# Exploring an antibody interface with the methyltransferase RsmD

The target is 16S rRNA (guanine(966)-N(2))-methyltransferase RsmD from a Synergistaceae bacterium.

Target sequence: MSRFVKSGESFDVIFADPPYGLGWGVELPQLIFKHSEVLSPNGTLIFEHSEKEDADDIPGWERKERTYGGTVLTFYKRSVDQ

Starting antibody Fv, numbered sequentially along each chain: VH: QVQLQESGPGLVAPSQSLSITCTVSGFSLTKYNVNWVRQPPGKGLEWLGMILNNGITNYNSALKSRLSISKDNSKSQVFLKMNSLHTDDTARYYCARKDAFGMAYWGQGTTLTVSS VL: DIVLTQSPASLSASVGETVTITCRASGNIEGLLAWYQQKQGKSPQLLVYSASYLLDGVPSRFSGSGSGTQYSLKINSLQPEDFGSYYCQHSFDLPLTFGGGTKLEIK

Co-folded model of the target and the binder:
Amino acid sequence: MSRFVKSGESFDVIFADPPYGLGWGVELPQLIFKHSEVLSPNGTLIFEHSEKEDADDIPGWERKERTYGGTVLTFYKRSVDQ
Amino acid sequence: QVQLQESGPGLVAPSQSLSITCTVSGFSLTKYNVNWVRQPPGKGLEWLGMILNNGITNYNSALKSRLSISKDNSKSQVFLKMNSLHTDDTARYYCARKDAFGMAYWGQGTTLTVSS
Amino acid sequence: DIVLTQSPASLSASVGETVTITCRASGNIEGLLAWYQQKQGKSPQLLVYSASYLLDGVPSRFSGSGSGTQYSLKINSLQPEDFGSYYCQHSFDLPLTFGGGTKLEIK
Repeated sequence: MSRFVKSGESFDVIFADPPYGLGWGVELPQLIFKHSEVLSPNGTLIFEHSEKEDADDIPGWERKERTYGGTVLTFYKRSVDQ
Repeated sequence: QVQLQESGPGLVAPSQSLSITCTVSGFSLTKYNVNWVRQPPGKGLEWLGMILNNGITNYNSALKSRLSISKDNSKSQVFLKMNSLHTDDTARYYCARKDAFGMAYWGQGTTLTVSS
Repeated sequence: DIVLTQSPASLSASVGETVTITCRASGNIEGLLAWYQQKQGKSPQLLVYSASYLLDGVPSRFSGSGSGTQYSLKINSLQPEDFGSYYCQHSFDLPLTFGGGTKLEIK
């Protein structure tokens, strides 16, 4: 399941919680990198995934993780020192 | 450049087992997900299953009891195994790399004929 | 399992015509739909992802649209190379499934 919070033509927060086992750890970073304009400059992508499925980096973006048992929330934001 | 190539036995008797190898180049199996798809002669595409970059597998519900997907990352090979073959398993078998943009890279496919 | 129903199963058209192929999902797939073209004897080729985005290099005469359970592929001004079979495929949930296909033939 994927959820979006929209503000105008871009979102300030995107929350994605797709089913585990579909390979979104590889795919979601690719999709957001290709279509990065969907997230406002200071916006945050929050990706919920299994601890058994690593989330890839987004080139030029910062990431943080918070783990809750077997569930990980990975937070992506554009790097500020660029 | 990204390439996938399937190889298999071609002709197999009913009730036997199938083993098809997908050899990949131009990318690492530790970073991408690979899918298996088949197509019976004159018919449509049927998804068989996938193996994720981390080795997790998922299968077509109707075929799950007969399918096994595995890989050897160091050899750049993905394996499809299917037991208890029927003549209905006659098809062209493809491996494909899936990413966010769909299955953009396919092998040429290998034909399996199941016949006495 | 989510079933994708394509319509029509086949159609004939002339070069220069505009055609539309539809794909209906048995449940909401939230736009996670791809379109493939397959020419006789060849592997499928990806055209459209996420319902409406053209893969780089795909001619602009192709366009995808839709949301929820209803999706379409439109081909404006058909060219000789456009004849073949077309498949939709969703990636919303497991298992992944393809539509039954649409064969586009020259009239």

All structures here are models, so every effect on binding is a prediction rather than a measurement.

## VH N33→D, VL Y49→L and VL D93→S

Are these changes a predicted upgrade over the starting design? No, they are a downgrade. VH N33, in CDR-H1, hydrogen-bonds to the backbone of target G23, whereas aspartate loses that bond and brings a negative charge near target E27. Framework residue VL Y49 gives up its hydrogen bond and packing with target H35, and the leucine leans on target K34. VL position 93 stays peripheral. Repulsion and lost bonds are both plausible causes.

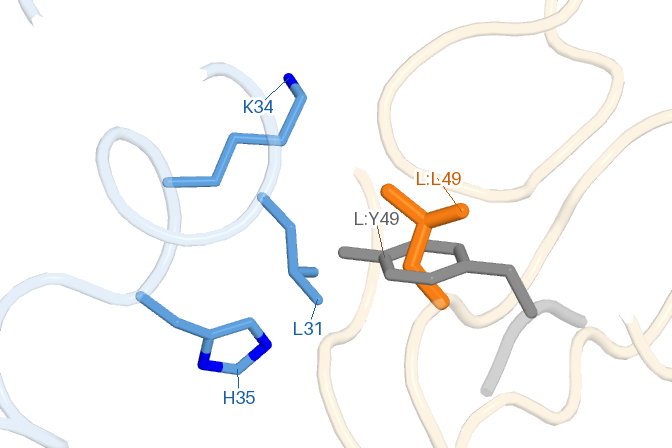
VL Y49→L beside target L31, K34 and H35, with the old side chain gray, the new one orange and target residues blue. Dashes in these pictures mark polar contacts in a single prediction; the text goes by what most predictions agree on, which may be fewer bonds.

## VH I56→T, VL D93→G and VL L94→W

Does this combination strengthen predicted binding? No, it gets far weaker, and the model cannot place the antibody reliably. VH I56 and VL D93 originally only graze the target, while VL L94, in CDR-L3, rests against target L22. Tryptophan may crowd that spot and glycine may loosen the loop, but neither idea is tested alone.

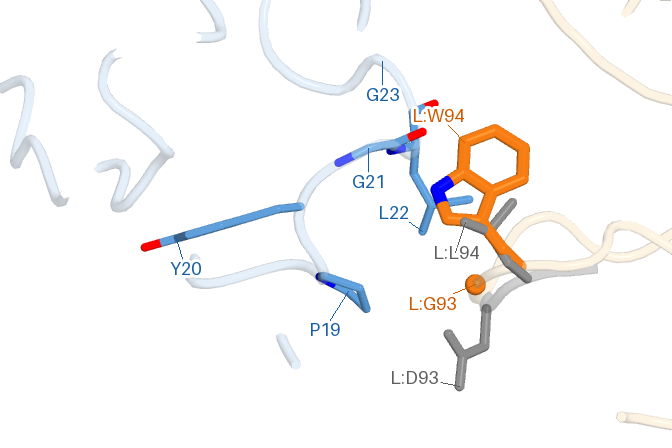
VL L94→W and D93→G, laid onto the earlier pose, near target P19 through G23.

## VL D93→M

Would VL D93→M make the antibody worse or better at binding? Better, by prediction, and it becomes the current lead. Aspartate brushes target P19 and L22, and methionine only brushes L22. Elsewhere, VH F101 gains contact with target W24 while leaving Q30 and K34. An uncharged side chain may suit this nonpolar edge, though its own contacts explain little.

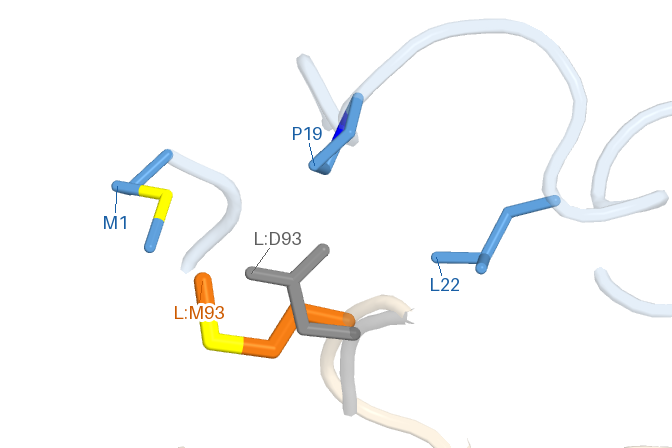
VL D93→M near target M1, P19 and L22.

## VH D99→W, VL E30→K and VL F92→V

With these changes, would the antibody hold the target more firmly? Yes, the prediction is a firmer hold, and all three are carried forward. In CDR-H3, VH D99 skims target E27 and Q30, whereas tryptophan lies against Q30 and K34 on the target's helix. Trading an acid near E27 for a broad ring plausibly helps, although the credit cannot be divided.

VL K30 remains at the fringe, near the target's N-terminus, and VL V92 loses the phenylalanine's packing with target M1. Target E27 gains hydrogen bonds from VH N33 and the VH A100 backbone, but loses its salt bridge to VH K98.

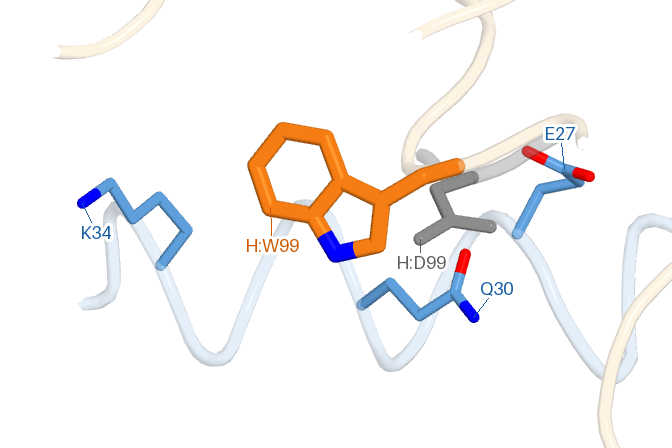
VH D99→W beside target E27, Q30 and K34.

## VH K98→R, VL K30→L and VL Y53→R

Does this candidate bind less well than the current lead? Yes, far less well in the prediction, with no dependable binding position. In the lead, VH K98 lies against target E27, VL K30 hardly reaches the target, and VL Y53 in CDR-L2 covers target L31 and H35. Arginine may be a poor substitute for a ring on that partly nonpolar surface, but any of the changes could contribute.

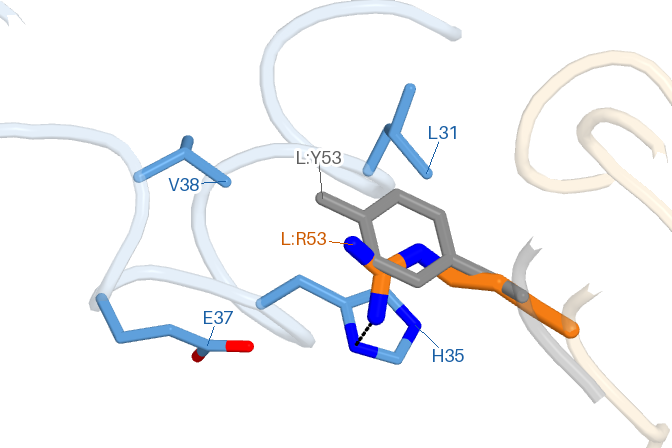
VL Y53→R near target L31, H35, E37 and V38.

## VL Y49→E, Y53→W and V92→G

Is this trio a predicted upgrade over the current lead? No, it is a steep downgrade, and the model finds no convincing arrangement. Both VL tyrosines sit against target L31 and H35, with Y49 also hydrogen-bonding to H35, while VL V92 is marginal. Placing a charge and a larger ring on this shared patch may spoil its fit.

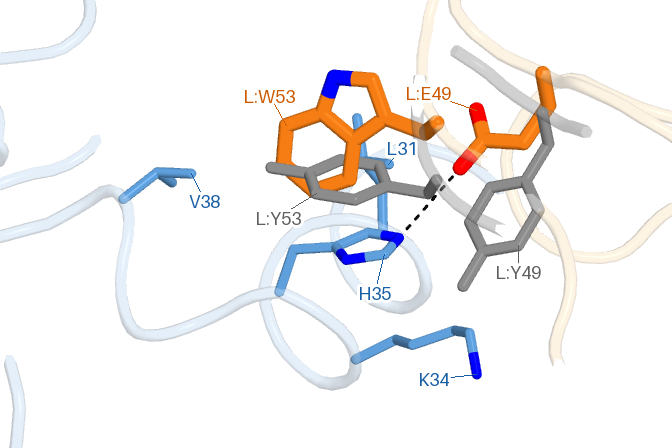
VL Y53→W and Y49→E near target L31, K34, H35 and V38.

## VH L52→Y

Does VH L52→Y strengthen the modelled binding? No, it gets much weaker. This CDR-H2 leucine nestles against target loop residues L22 and G23. Tyrosine contacts target G21 and L22 and hydrogen-bonds to their backbone, but VH N33 loses its hold on target G23, V26 and E27. New hydrogen bonds apparently cannot pay for disturbing a well-placed neighbor.

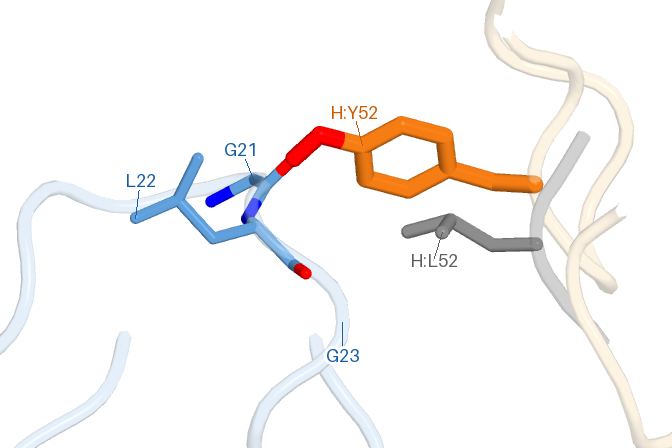
VH L52→Y beside target G21, L22 and G23.

## VH N33→V, VH F101→I and VL Y49→F

Would these changes make predicted binding worse or better? Far worse, leaving the antibody's placement uncertain. Valine cannot make the side-chain hydrogen bonds of VH N33 to target G23 and E27. Phenylalanine lacks the hydroxyl that VL Y49 offers target H35. Isoleucine replaces the VH F101 ring, which sits among target W24, E27, L28 and L31. Several anchors change together, so no single one can be blamed.

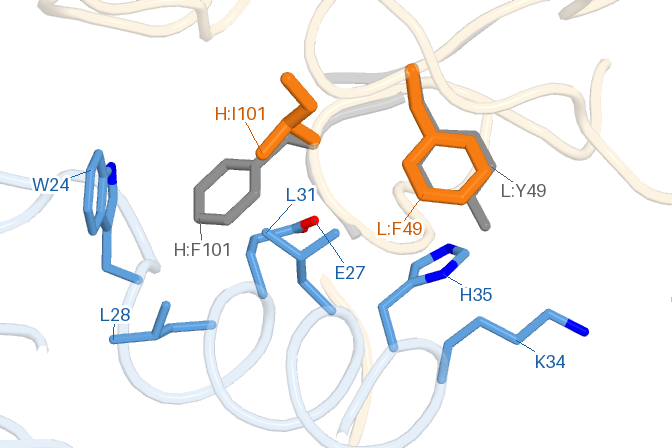
VH F101→I and VL Y49→F, laid onto the earlier pose, near target W24, E27, L28, L31, K34 and H35.

## VH L52→K, VL S50→T and VL L94→P

With this set, would the antibody grip more firmly? No, it is expected to grip far less firmly, and it docks differently. VH position 52 leaves target L22 and G23, and the lysine forms a salt bridge with target D54. VL position 50 loses its faint touch on target L31, and VL position 94 loses target L22. The new charge pair comes with a less favorable arrangement overall.

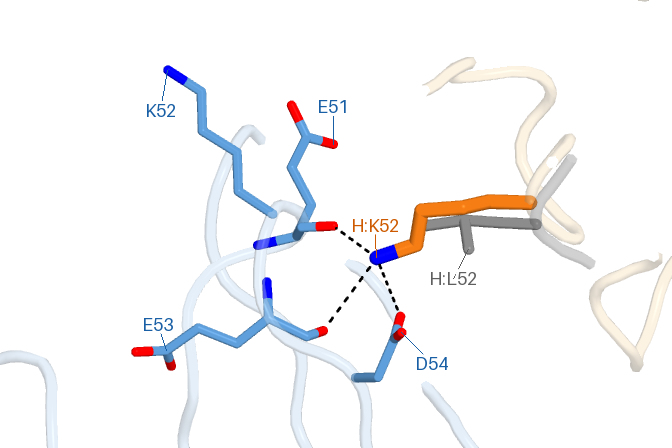
VH L52→K, with the old binder laid onto the new pose, near target E51, K52, E53 and D54.

## VH K31→T, W99→S and F101→Y

Does this candidate bind less well than the current lead? Yes, much less well by prediction, and in a different place. VH W99 and F101 grip the target's helix in the lead, but the serine merely skirts target D56, D57 and P59, and the tyrosine meets target F33 and P59. VH position 31 moves from near target V26 and Q30 to a hydrogen bond with target R63. Altering both CDR-H3 rings may remove what holds the antibody at its site.

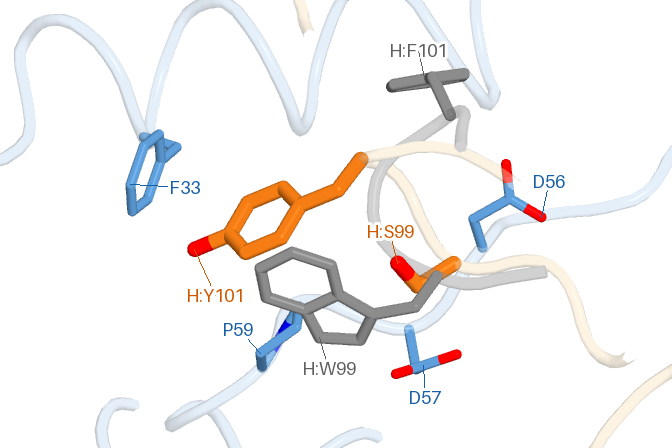
VH F101→Y and W99→S, with the old binder laid onto the new pose, near target F33, D56, D57 and P59.

## VH N33→H, VL L32→V and VL L94→S

Are these changes a predicted upgrade over the current lead? Yes, and all three are carried forward. VH H33 keeps the hydrogen bond to the backbone of target G23. It gives up the asparagine's bond to E27 but presses against G23, V26 and E27, so its polar ring appears to combine bonding with packing.

VL V32 keeps the leucine's contact with target W24, while VL S94 eases away from target L22. The salt bridge from VH K98 to target E27 returns, VL S50 meets target L31, and the VL S91 backbone bonds to target W24. The gain belongs to the set as a whole.

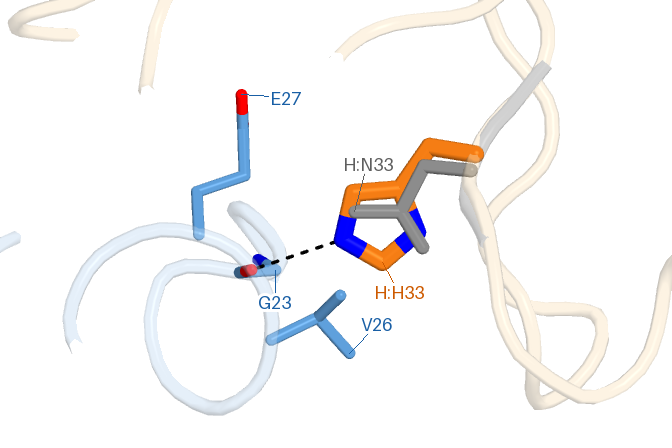
VH N33→H beside target G23, V26 and E27.

## VH G102→D

Does VH G102→D strengthen predicted binding? No, it gets weaker. This CDR-H3 glycine lies just within reach of target E27. Aspartate makes no lasting target contact, and the salt bridge between VH K98 and E27 disappears. The added acid may compete for that lysine or reshape the loop.

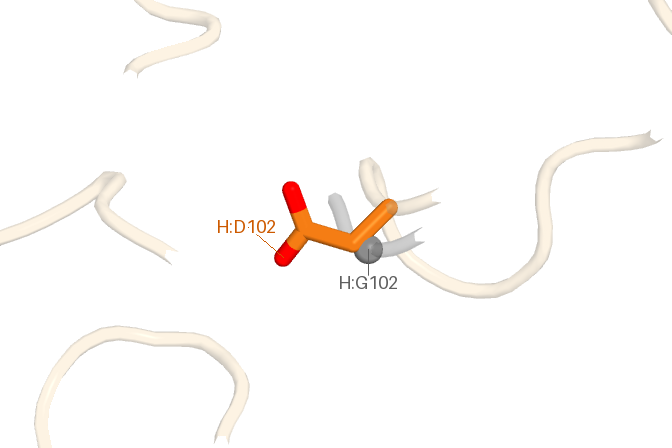
VH G102→D, with no target residue close enough to draw.

## VH F101→Y

Would VH F101→Y alone make binding worse or better? Far worse, the model predicts. Tyrosine still meets target W24 and L31, but loses the phenylalanine's contacts with E27 and L28, including the backbone hydrogen bond to E27. VH A100 also loses packing against target Q30. This largely nonpolar niche seems unable to accommodate an extra hydroxyl.

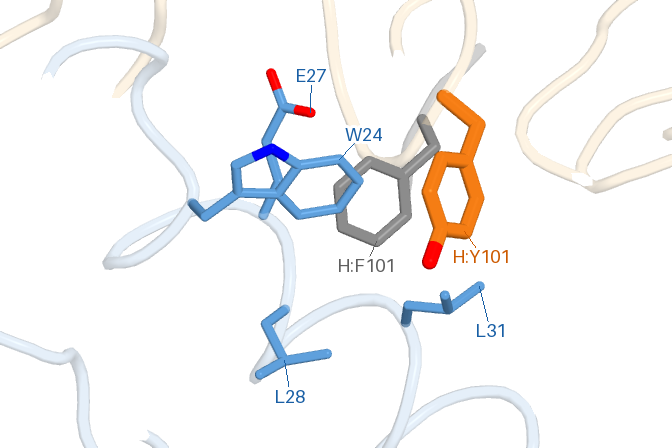
VH F101→Y among target W24, E27, L28 and L31.

## VL Y49→T, S50→L and S91→I

With these changes, would the antibody hold on more firmly? No, the predicted hold is far weaker, and no trustworthy complex emerges. Threonine is probably too short to reach target L31 and H35 as VL Y49 does. The VL serines sit close to target L31 and W24, where bulkier replacements may not fit. These possibilities remain unseparated.

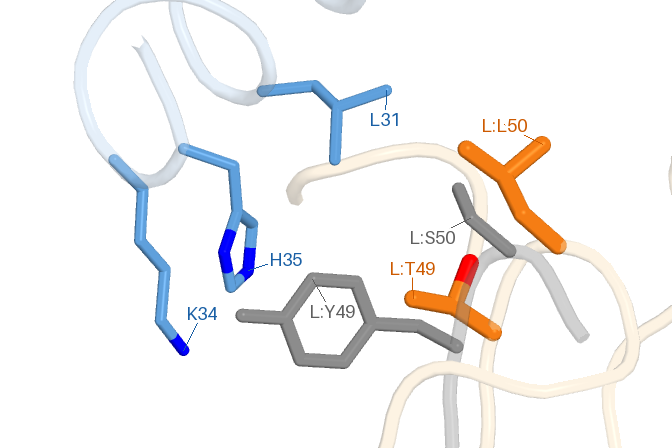
VL Y49→T and S50→L near target L31, K34 and H35.

## VH L52→I, VL Y49→E and VL S50→R

Does this candidate bind less well than the current lead? Yes, it is predicted to bind far less well, and the antibody shifts. VH I52 keeps the leucine's contacts with target L22 and G23 and adds G21. The newly charged VL residues, however, no longer engage target L31 or H35. Losing that patch is the likelier cause, although isoleucine is not tested alone.

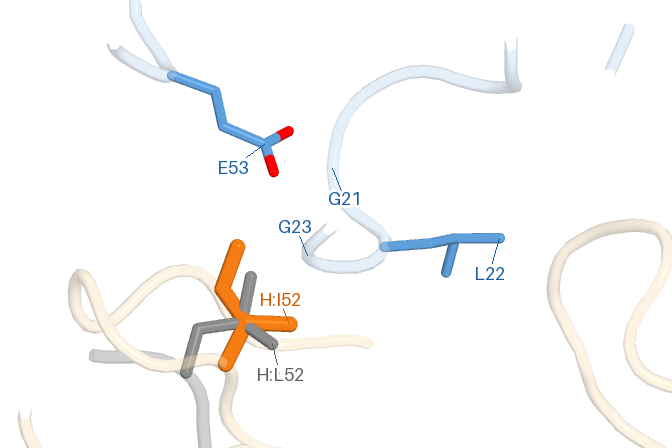
VH L52→I near target G21, L22, G23 and E53.

## VL V92→Y

Is VL V92→Y a predicted upgrade over the current lead? No, it is a sideways move, so valine stays. Valine grazes target P19, L22 and W24, while tyrosine settles against target M1 and P19. Meanwhile, VL S91 loses its backbone hydrogen bond to target W24, which may cancel the added packing.

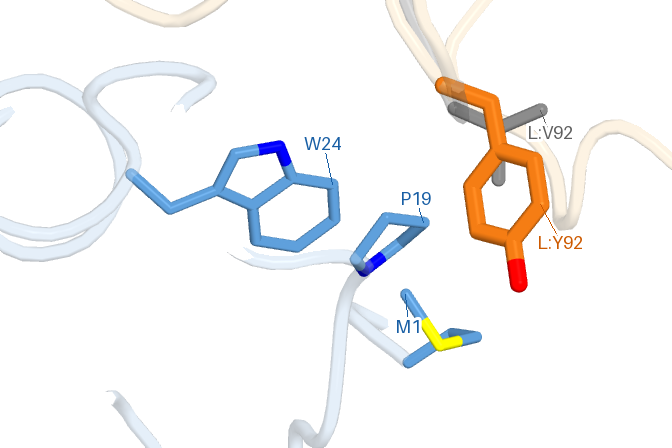
VL V92→Y near target M1, P19 and W24.

## VH F101→G

Does VH F101→G strengthen the computed binding? No, it gets weaker. Glycine preserves the backbone hydrogen bond to target E27, but the ring's contacts with W24, E27, L28 and L31 vanish. The loss is smaller than with tyrosine, suggesting that leaving this niche empty costs less than filling it badly.

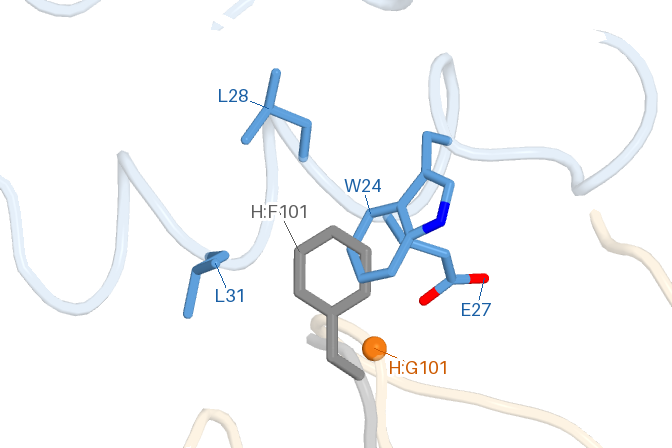
VH F101→G among target W24, E27, L28 and L31.

## What this target wants from a binder

The best design carries VH N33→H and D99→W, with VL E30→K, L32→V, F92→V, D93→M and L94→S. Its predicted binding is far better than the starting design's, and its interface is modelled with confidence.

Its sequence is: VH: QVQLQESGPGLVAPSQSLSITCTVSGFSLTKYHVNWVRQPPGKGLEWLGMILNNGITNYNSALKSRLSISKDNSKSQVFLKMNSLHTDDTARYYCARKWAFGMAYWGQGTTLTVSS VL: DIVLTQSPASLSASVGETVTITCRASGNIKGVLAWYQQKQGKSPQLLVYSASYLLDGVPSRFSGSGSGTQYSLKINSLQPEDFGSYYCQHSVMSPLTFGGGTKLEIK

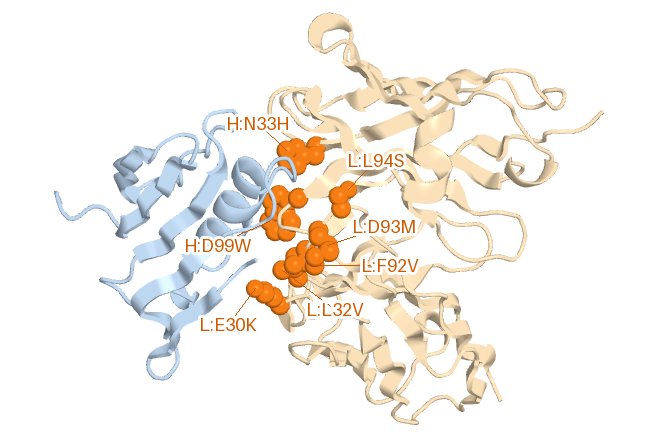
The final complex, with the target pale blue, the binder pale orange and side chains that differ from the start shown as orange spheres.

The predictions favor a binder that covers the target's G21–G23 loop and the helical surface from W24 to H35. The firmest evidence supports phenylalanine at VH 101, among target W24, L28 and L31, leucine over tyrosine at VH 52 against the loop, and glycine over aspartate at VH 102. Methionine also beats aspartate at VL 93.

Evidence from grouped changes favors a hydrogen-bonding ring at VH 33 for target G23, a broad aromatic at VH 99 for target Q30 and K34, and tyrosines at VL 49 and 53 for target L31 and H35. The best model also pairs VH K98 with target E27 and VL D56 with target K34, and keeps small serines at VL 50 and 91. VL 92 accepts either valine or tyrosine.

The predictions disfavor added acids near target E27, charges in place of the VL tyrosines, a hydroxyl on the VH F101 ring, and any new contact that comes at the expense of these anchors.